# Mutating a minibinder against a Holospora methyltransferase

The starting design is a 64-residue minibinder that lays two helices against methylated-DNA--[protein]-cysteine S-methyltransferase from Holospora. All structures and binding changes here come from computational modelling, not measurement.

Target sequence: MNSVFDLNKIFLHSDKISDEGVYRQSLKASWIDTKLGPMIAISDETNLYLLEFADGKGLKRKIERLKRATKAVIIQKSTALIESVALELEFYFDRKIRQFMTPLHFLGSLFQNLVYEELMRIPYGQTRNYKAQASALGKSKAYRAVANANAANQFSIIVPCHRVINSNGALGGYSGGITRKQWLINHERCHV

Starting binder: MTKKEKIEQEMKVLDKSFKQFKKEYGKIKDIDTLIGLVEIQIKLAEKLKKLFKEYKEEEKRKRR

Structure prediction before any mutation:
Amino acid sequence: MNSVFDLNKIFLHSDKISDEGVYRQSLKASWIDTKLGPMIAISDETNLYLLEFADGKGLKRKIERLKRATKAVIIQKSTALIESVALELEFYFDRKIRQFMTPLHFLGSLFQNLVYEELMRIPYGQTRNYKAQASALGKSKAYRAVANANAANQFSIIVPCHRVINSNGALGGYSGGITRKQWLINHERCHV
Amino acid sequence: MTKKEKIEQEMKVLDKSFKQFKKEYGKIKDIDTLIGLVEIQIKLAEKLKKLFKEYKEEEKRKRR
């Protein structure tokens, strides 16, 4: 697969913030090829920090947020964790697993993390609507904030924001695009 | 990468994957997923076995 993404241009811009290399965290980034196209994975030795489609909307912004929150330099190199995630994704697409064991590092606010916990409770092969999700977290007024949290999701597929749709049945948005969202919903429904 | 370096990398993948599975398996209720996660360990071990076979063949060529 031929990727058009230049990771070096994205990851090296913050090197001039400080010459205090001892205080910087190092994160590793690599491609993962999938049935739905290439994904970018970013991890340390312990946790995954990002998993997103290479042509996904807002990818660059998510990477810049990650750099600012962690104060890390990101280098292009695979880790044992990224290799393990790639195999879990392969098995997910082959309908051999319905749940991931990958350890995740969340950057979100307290509210965002509650949204992601609720997402992970939606069973494989099922969907919920945004209104129901917002109600479970407090009040219907929160559904705009819930939609914003879903858009900020660090971990496509693993944190299953694709399982949330509009109350009228329309798909709503997805950072990987509506075609991928429909595919993932159908994929899980056909395996149930 | 050399064959030996590939073996060392794959050993780390197998080790990390198995350690994570041991940590998480008690939290997973879906038996089909548990079977699939075990199959991941088997696939990683088979990949390692294949790398050792390739290393063995490389060493034979160097001695002849």
């Amino acid at each position: 697969m031929n990727s058009v993404f230049d990771l070096n241009k994205i990851f090296l811009h913050s090197d001039k913030i400080s010459d205090e290399g001892v205080y910087r965290q190092s994160l590793k980034a690599s491609w993962i090829d999938t049935k739905l196209g290439p994904m970018i994975a970013i991890s340390d030795e312990t946790n995954l920090y990002l998993l997103e489609f290479a042509d996904g909307k807002g990818l660059k912004r998510k990477i810049e947020r990650l750099k600012r929150a962690t104060k890390a330099v990101i280098i292009q190199k695979s880790t044992a964790l990224i290799e393990s995630v790639a195999l879990e994704l392969e098995f997910y697409f082959d309908r051999k697993i319905r749940q991931f064991m990958t350890p995740l590092h969340f950057l979100g606010s307290l509210f965002q993390n509650l949204v992601y916990e609720e997402l992970m409770r939606i069973p494989y092969g099922q969907t919920r609507n945004y209104k129901a999700q917002a109600s479970a977290l407090g009040k219907s007024k929160a559904y705009r904030a819930v939609a914003n949290a879903n858009a900020a999701n660090q971990f496509s597929i693993i944190v299953p924001c694709h399982r949330v749709i509009n109350s009228n049945g329309a798909l709503g948005g997805y950072s990987g695009g509506i075609t991928r969202k429909q595919w993932l919903i159908n994929h899980e429904r056909c395996h149930v | 990468m050399t064959k030996k370096e590939k073996i060392e990398q794959e050993m780390k993948v197998l080790d990390k994957s198995f350690k994570q599975f041991k940590k998480e398996y008690g939290k997973i209720k879906d038996i089909d997923t548990l079977i699939g996660l075990v199959e991941i360990q088997i696939k990683l071990a088979e990949k390692l076995k294949k790398l050792f076979k390739e290393y063995k063949e490389e060493e034979k060529r160097k001695r002849r």

On binder helix 1, Val13 and Lys16 lie against target Ala80, while Gln20, Phe21 and Glu24 gather around Met101 in a target loop. On helix 2, Thr33 and Leu37 meet Ile97 in that loop, and Ile40 and Lys43 cover Leu87 and Phe91 on a target helix. Each candidate is compared with the working design, the best so far.

## D30N

Problem: Is the predicted effect of D30N, in the loop between the binder's helices, positive, negative or null?

Solution: Negative, and strongly so. Binder Asp30 only grazes target Arg98, yet with asparagine the model finds no reliable pose. Losing a negative charge near arginine could matter, but so slight a contact does not explain the result. The starting design stays.

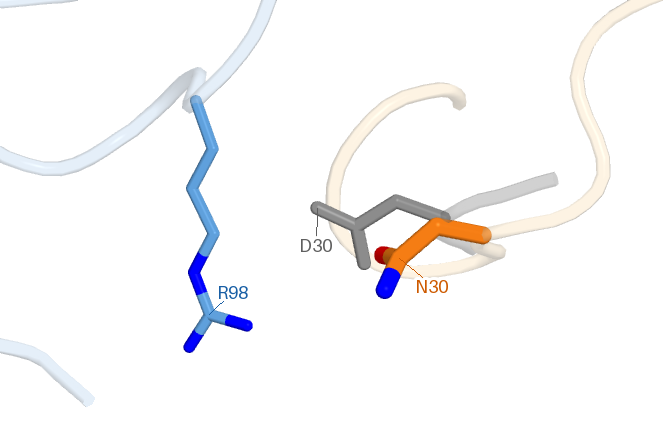
D30N near target Arg98, laid onto the earlier design's pose, with the old side chain gray, the new one orange and target residues blue. Dashes in these pictures mark polar contacts in a single prediction; a bond that most other predictions lack is treated as absent in the text.

## L37H

Problem: Is L37H, on binder helix 2, a gain, a loss or neutral for predicted binding?

Solution: A gain. Leucine rests against target Ile97 and Met101. Histidine keeps both, reaches Glu88 and hydrogen-bonds to the backbone of Gln99, while binder Ile28 picks up Met101. A compact polar ring probably suits a site where greasy side chains sit beside exposed backbone. L37H enters the working design.

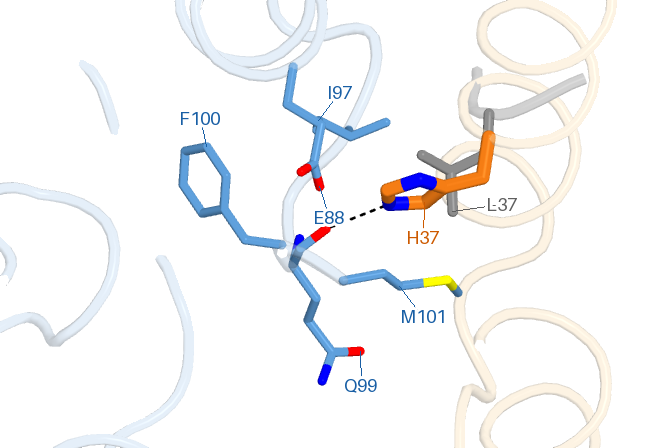
L37H with target Glu88, Ile97, Gln99, Phe100 and Met101.

## E39K

Problem: What does E39K, on helix 2, do to predicted affinity?

Solution: It lowers it. Both glutamate and lysine lie against target Phe91, and binder Asp30 gains packing with Arg98, so the contacts show no obvious loss. The new positive charge may be unwelcome near target Lys96. Glu39 stays.

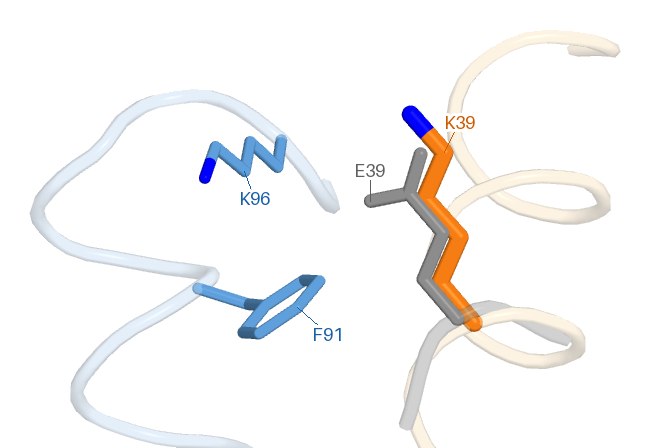
E39K with target Phe91 and Lys96.

## G36D

Problem: Is it true that G36D, on helix 2, leaves modelled binding unaffected?

Solution: No, it drops sharply. Glycine lightly brushes target Phe91, Lys96 and Ile97, whereas aspartate presses on Phe91 and Lys96. Binder Ile28 and His37 gain packing with Gln99, but Ile28 loses Met101, Thr33 loses Ile97, and Lys12 loses a salt bridge to Glu45. A charged side chain in this tight space seems to nudge the binder out of place. Gly36 stays.

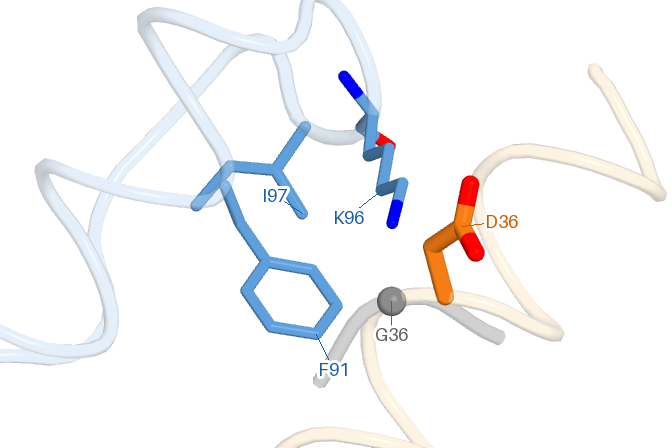
G36D with target Phe91, Lys96 and Ile97.

## S17F+D30S

Problem: Is S17F+D30S, changing helix 1 and the connecting loop, expected to outcompete the working design?

Solution: Yes, plausibly. Binder Ser17 has no lasting contact, while phenylalanine spans target Leu81, Ser84, Glu88, Met101, Thr102 and Pro103. At position 30, a salt bridge that aspartate makes with Arg98 in the working design gives way to simple packing by serine. Binder Ile28 loses Met101, and His37 loses Glu88. Filling space between the target's helix and loop could help, but the mutations arrive together, so neither can claim the gain. Both are carried forward.

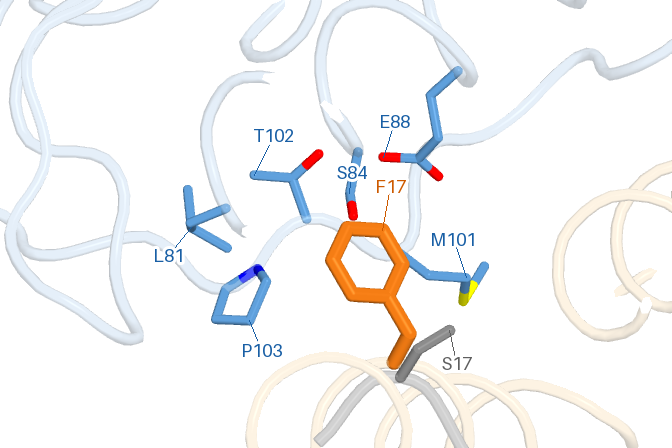
S17F with target Leu81, Ser84, Glu88, Met101, Thr102 and Pro103.

## H37F

Problem: In the model, does H37F on helix 2 tighten or loosen the complex?

Solution: It loosens it. Phenylalanine keeps histidine's contacts with target Ile97, Phe100 and Met101, but can only lean on Gln99, having no ring nitrogen to bond with its backbone. Binder Lys16 also loses a hydrogen bond to Asn47, and Phe17 slips off Ser84 and Thr102. The larger, nonpolar ring appears to fit less well. His37 stays.

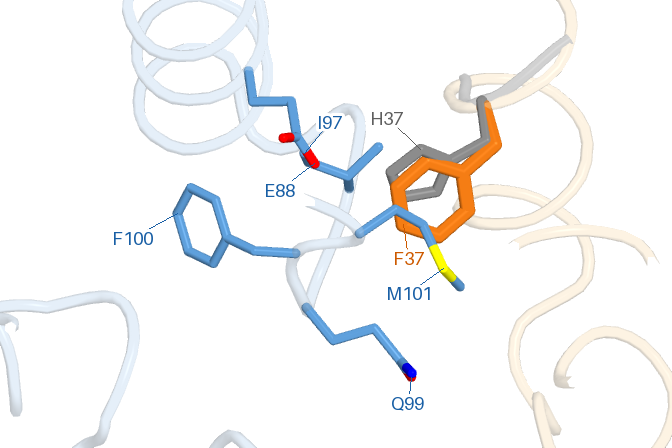
H37F with target Glu88, Ile97, Gln99, Phe100 and Met101.

## K12N

Problem: Does K12N, on helix 1, have a positive, negative or null effect on computed affinity?

Solution: Essentially null. Lysine touches target Thr46, and the shorter asparagine keeps no consistent contact. That touch apparently contributes little, and the working design is unchanged.

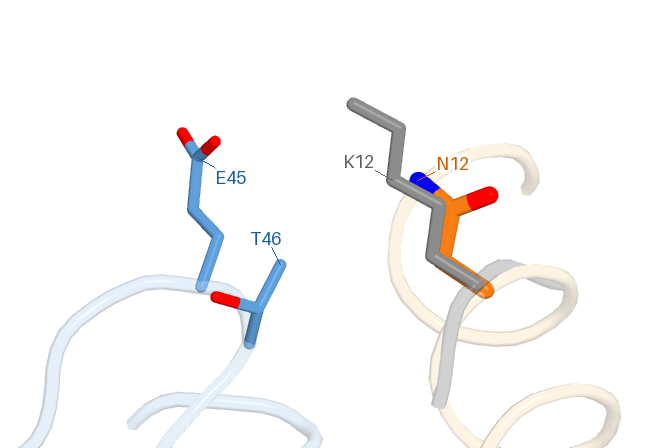
K12N with target Glu45 and Thr46.

## F17T

Problem: For predicted binding, should F17T on helix 1 be labelled gain, loss or neutral?

Solution: Neutral. Phenylalanine's broad contact across the target's helix and loop shrinks to threonine's light touch on Met101 and Pro103. The contacts do not explain why this costs so little, and the result cautions against crediting the earlier paired gain to the aromatic ring. Phe17 stays.

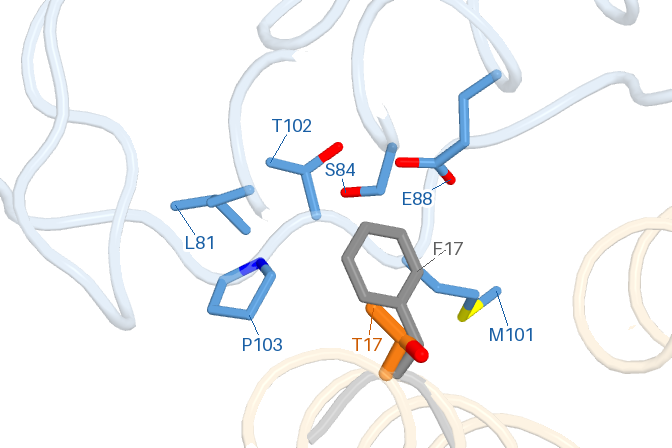
F17T with target Leu81, Ser84, Glu88, Met101, Thr102 and Pro103.

## M1E

Problem: What does M1E, at the binder's N-terminus, do to expected affinity?

Solution: It leaves it about the same. Methionine hardly reaches target Lys77, while glutamate forms a salt bridge with it. An ion pair at a mobile chain end probably gains little over contact with water. Met1 stays.

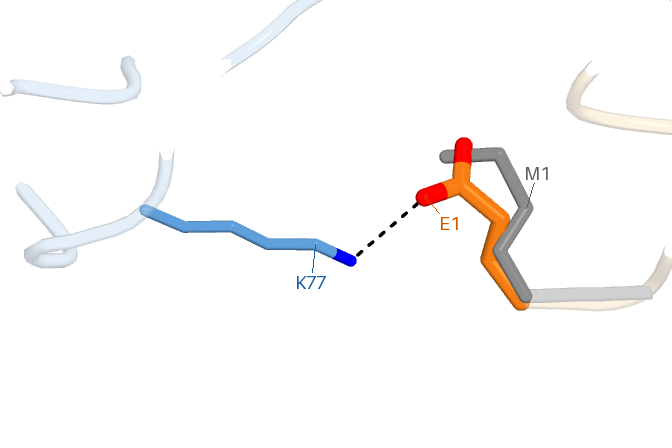
M1E with target Lys77.

## Q9L+K43A

Problem: Is it true that Q9L+K43A, with a mutation on each helix, leaves predicted binding unaffected?

Solution: No, it drops. Leucine at position 9 meets target Glu45 as glutamine does, but offers the acid no polar partner. Lys43 lays its long chain over target Leu87 and Phe91, whereas alanine only skims Leu87. Binder His37 gains Glu88 and Leu44 gains Ser84, yet either mutation could outweigh those additions. Neither is kept.

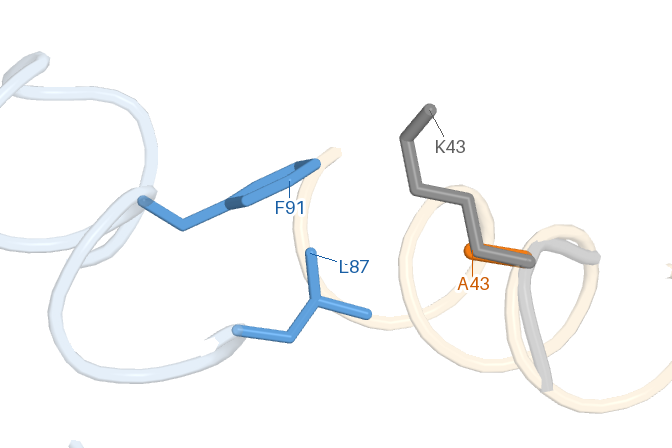
K43A with target Leu87 and Phe91.

## S30N

Problem: Would S30N, in the connecting loop, be predicted to outcompete the working design?

Solution: Plausibly not; they look evenly matched. Serine and asparagine both sit against target Arg98. Asparagine here fares very badly in the starting design, so its effect seems to depend on the rest of the binder, and a negative charge is not a general requirement. Ser30 stays.

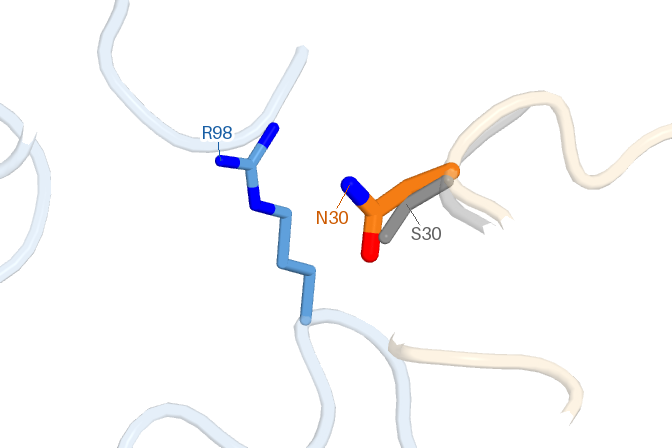
S30N with target Arg98.

## T33S

Problem: Does T33S, on helix 2, tighten or loosen the modelled complex?

Solution: Neither, to any clear degree. Serine preserves threonine's hydrogen bond to the backbone of target Arg98. Lacking the methyl group, it gives up Ile97, but it adds a hydrogen bond to Gln99, which binder Ile28 now also contacts. These changes may offset each other. Thr33 stays.

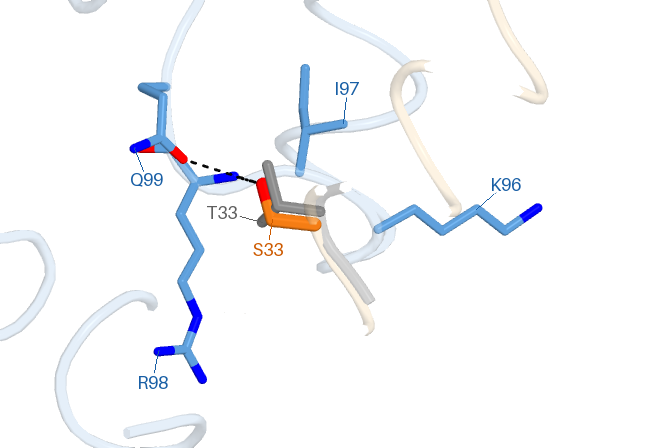
T33S with target Lys96, Ile97, Arg98 and Gln99.

## Q20Y

Problem: Is the predicted effect of Q20Y, on helix 1, positive, negative or null?

Solution: Negative. Tyrosine lies against target Met101 just as glutamine does, finding no further partner for its bulk. Aromatic rings often pair well with methionine, and the contacts leave this loss unexplained. Gln20 stays.

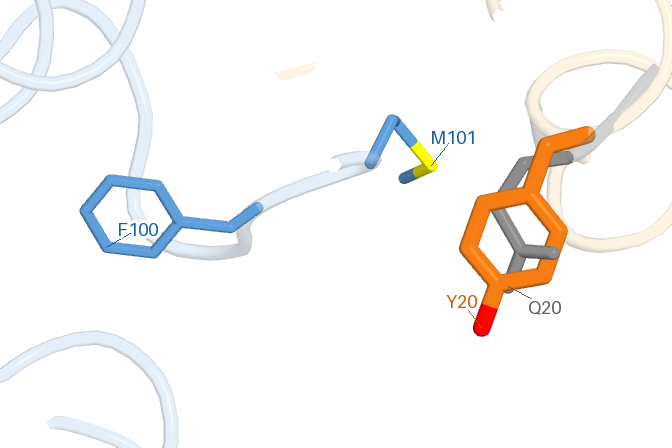
Q20Y with target Phe100 and Met101.

## I28W

Problem: Is I28W, in the connecting loop, a gain, a loss or neutral for modelled binding?

Solution: A loss. Tryptophan turns isoleucine's faint contacts with target Gln99 and Met101 into real packing, but binder Ser30 comes away from Arg98. Accommodating the large ring may displace the binder's loop. Ile28 stays.

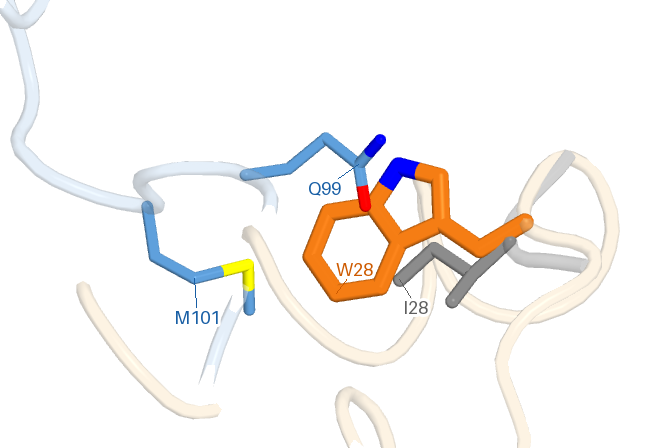
I28W with target Gln99 and Met101.

## Q9L+Q20E

Problem: What does Q9L+Q20E, both on helix 1, do to predicted affinity?

Solution: It lowers it. Position 9 still touches target Glu45 and position 20 still touches Met101, so any cause is probably chemical: a greasy group beside an acid, or a charge beside a greasy group. Q9L appears in both losing pairs but never alone, so the blame is unsettled. Both glutamines stay.

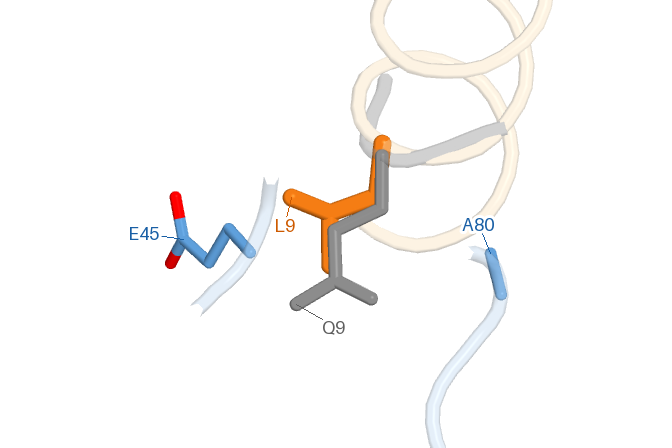
Q9L with target Glu45 and Ala80.

## H37W

Problem: Is it true that H37W, on helix 2, leaves computed binding unaffected?

Solution: No, it falls steeply. Tryptophan retains the hydrogen bond to target Gln99's backbone and the contacts with Ile97 and Met101, adding packing on Gln99 but losing Phe100. That bond alone is therefore not enough. Taken with leucine and phenylalanine, this suggests the site needs both polarity and modest size. His37 stays.

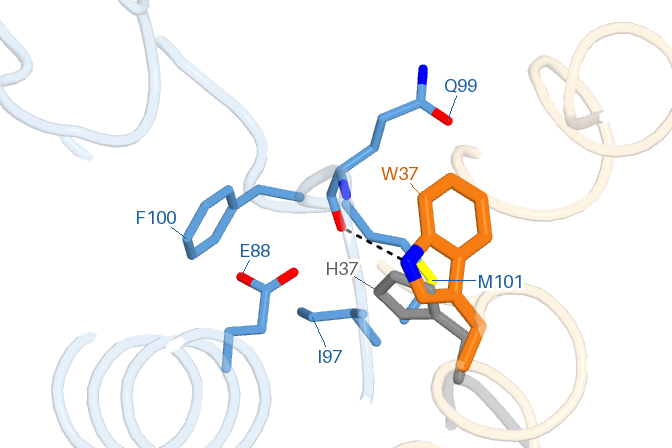
H37W with target Glu88, Ile97, Gln99, Phe100 and Met101.

## The resulting design

The best design carries S17F+D30S+L37H. It is predicted to bind far better than the start, with a confidently modelled interface.

Final binder: MTKKEKIEQEMKVLDKFFKQFKKEYGKIKSIDTLIGHVEIQIKLAEKLKKLFKEYKEEEKRKRR

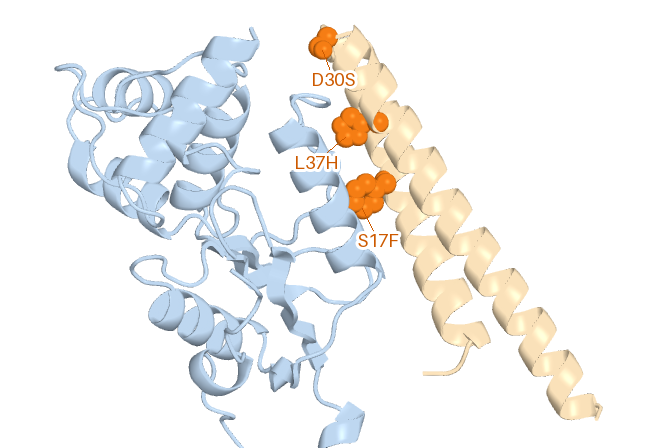
The final complex, with the target pale blue, the binder pale orange and side chains that differ from the start as orange spheres.

## What this target wants

The predictions favor a binder that grips the target loop from Ile97 to Pro103 together with the neighboring helix. Binder position 37 gives the clearest lesson: histidine, which packs among Ile97, Phe100 and Met101 while bonding to Gln99's backbone, beats leucine, phenylalanine and tryptophan. Nearby, the model prefers glycine at 36 and accepts either threonine or serine at 33 to bond with Arg98's backbone.

Against the target helix, the favored design places hydrophobic Val13 on Ala80 and Leu81, and Ile40 on Leu87 and Phe91, flanked by Glu39 and the long Lys43. Binder Lys47 pairs with target Glu83, while Gln20, Phe21 and Glu24 surround Met101. Of these, positions 13, 21, 24, 40 and 47 go untested. Phe17 and Ser30 help as a pair, though threonine at 17 or asparagine at 30 serves about as well, and the mutations at 1 and 12 matter little.

The predictions argue against aspartate at 36, lysine at 39 and bulky aromatics at 20, 28 or 37, and against Q9L combined with K43A or Q20E. Throughout, they seem to reward fit and suitable polarity more than added contact.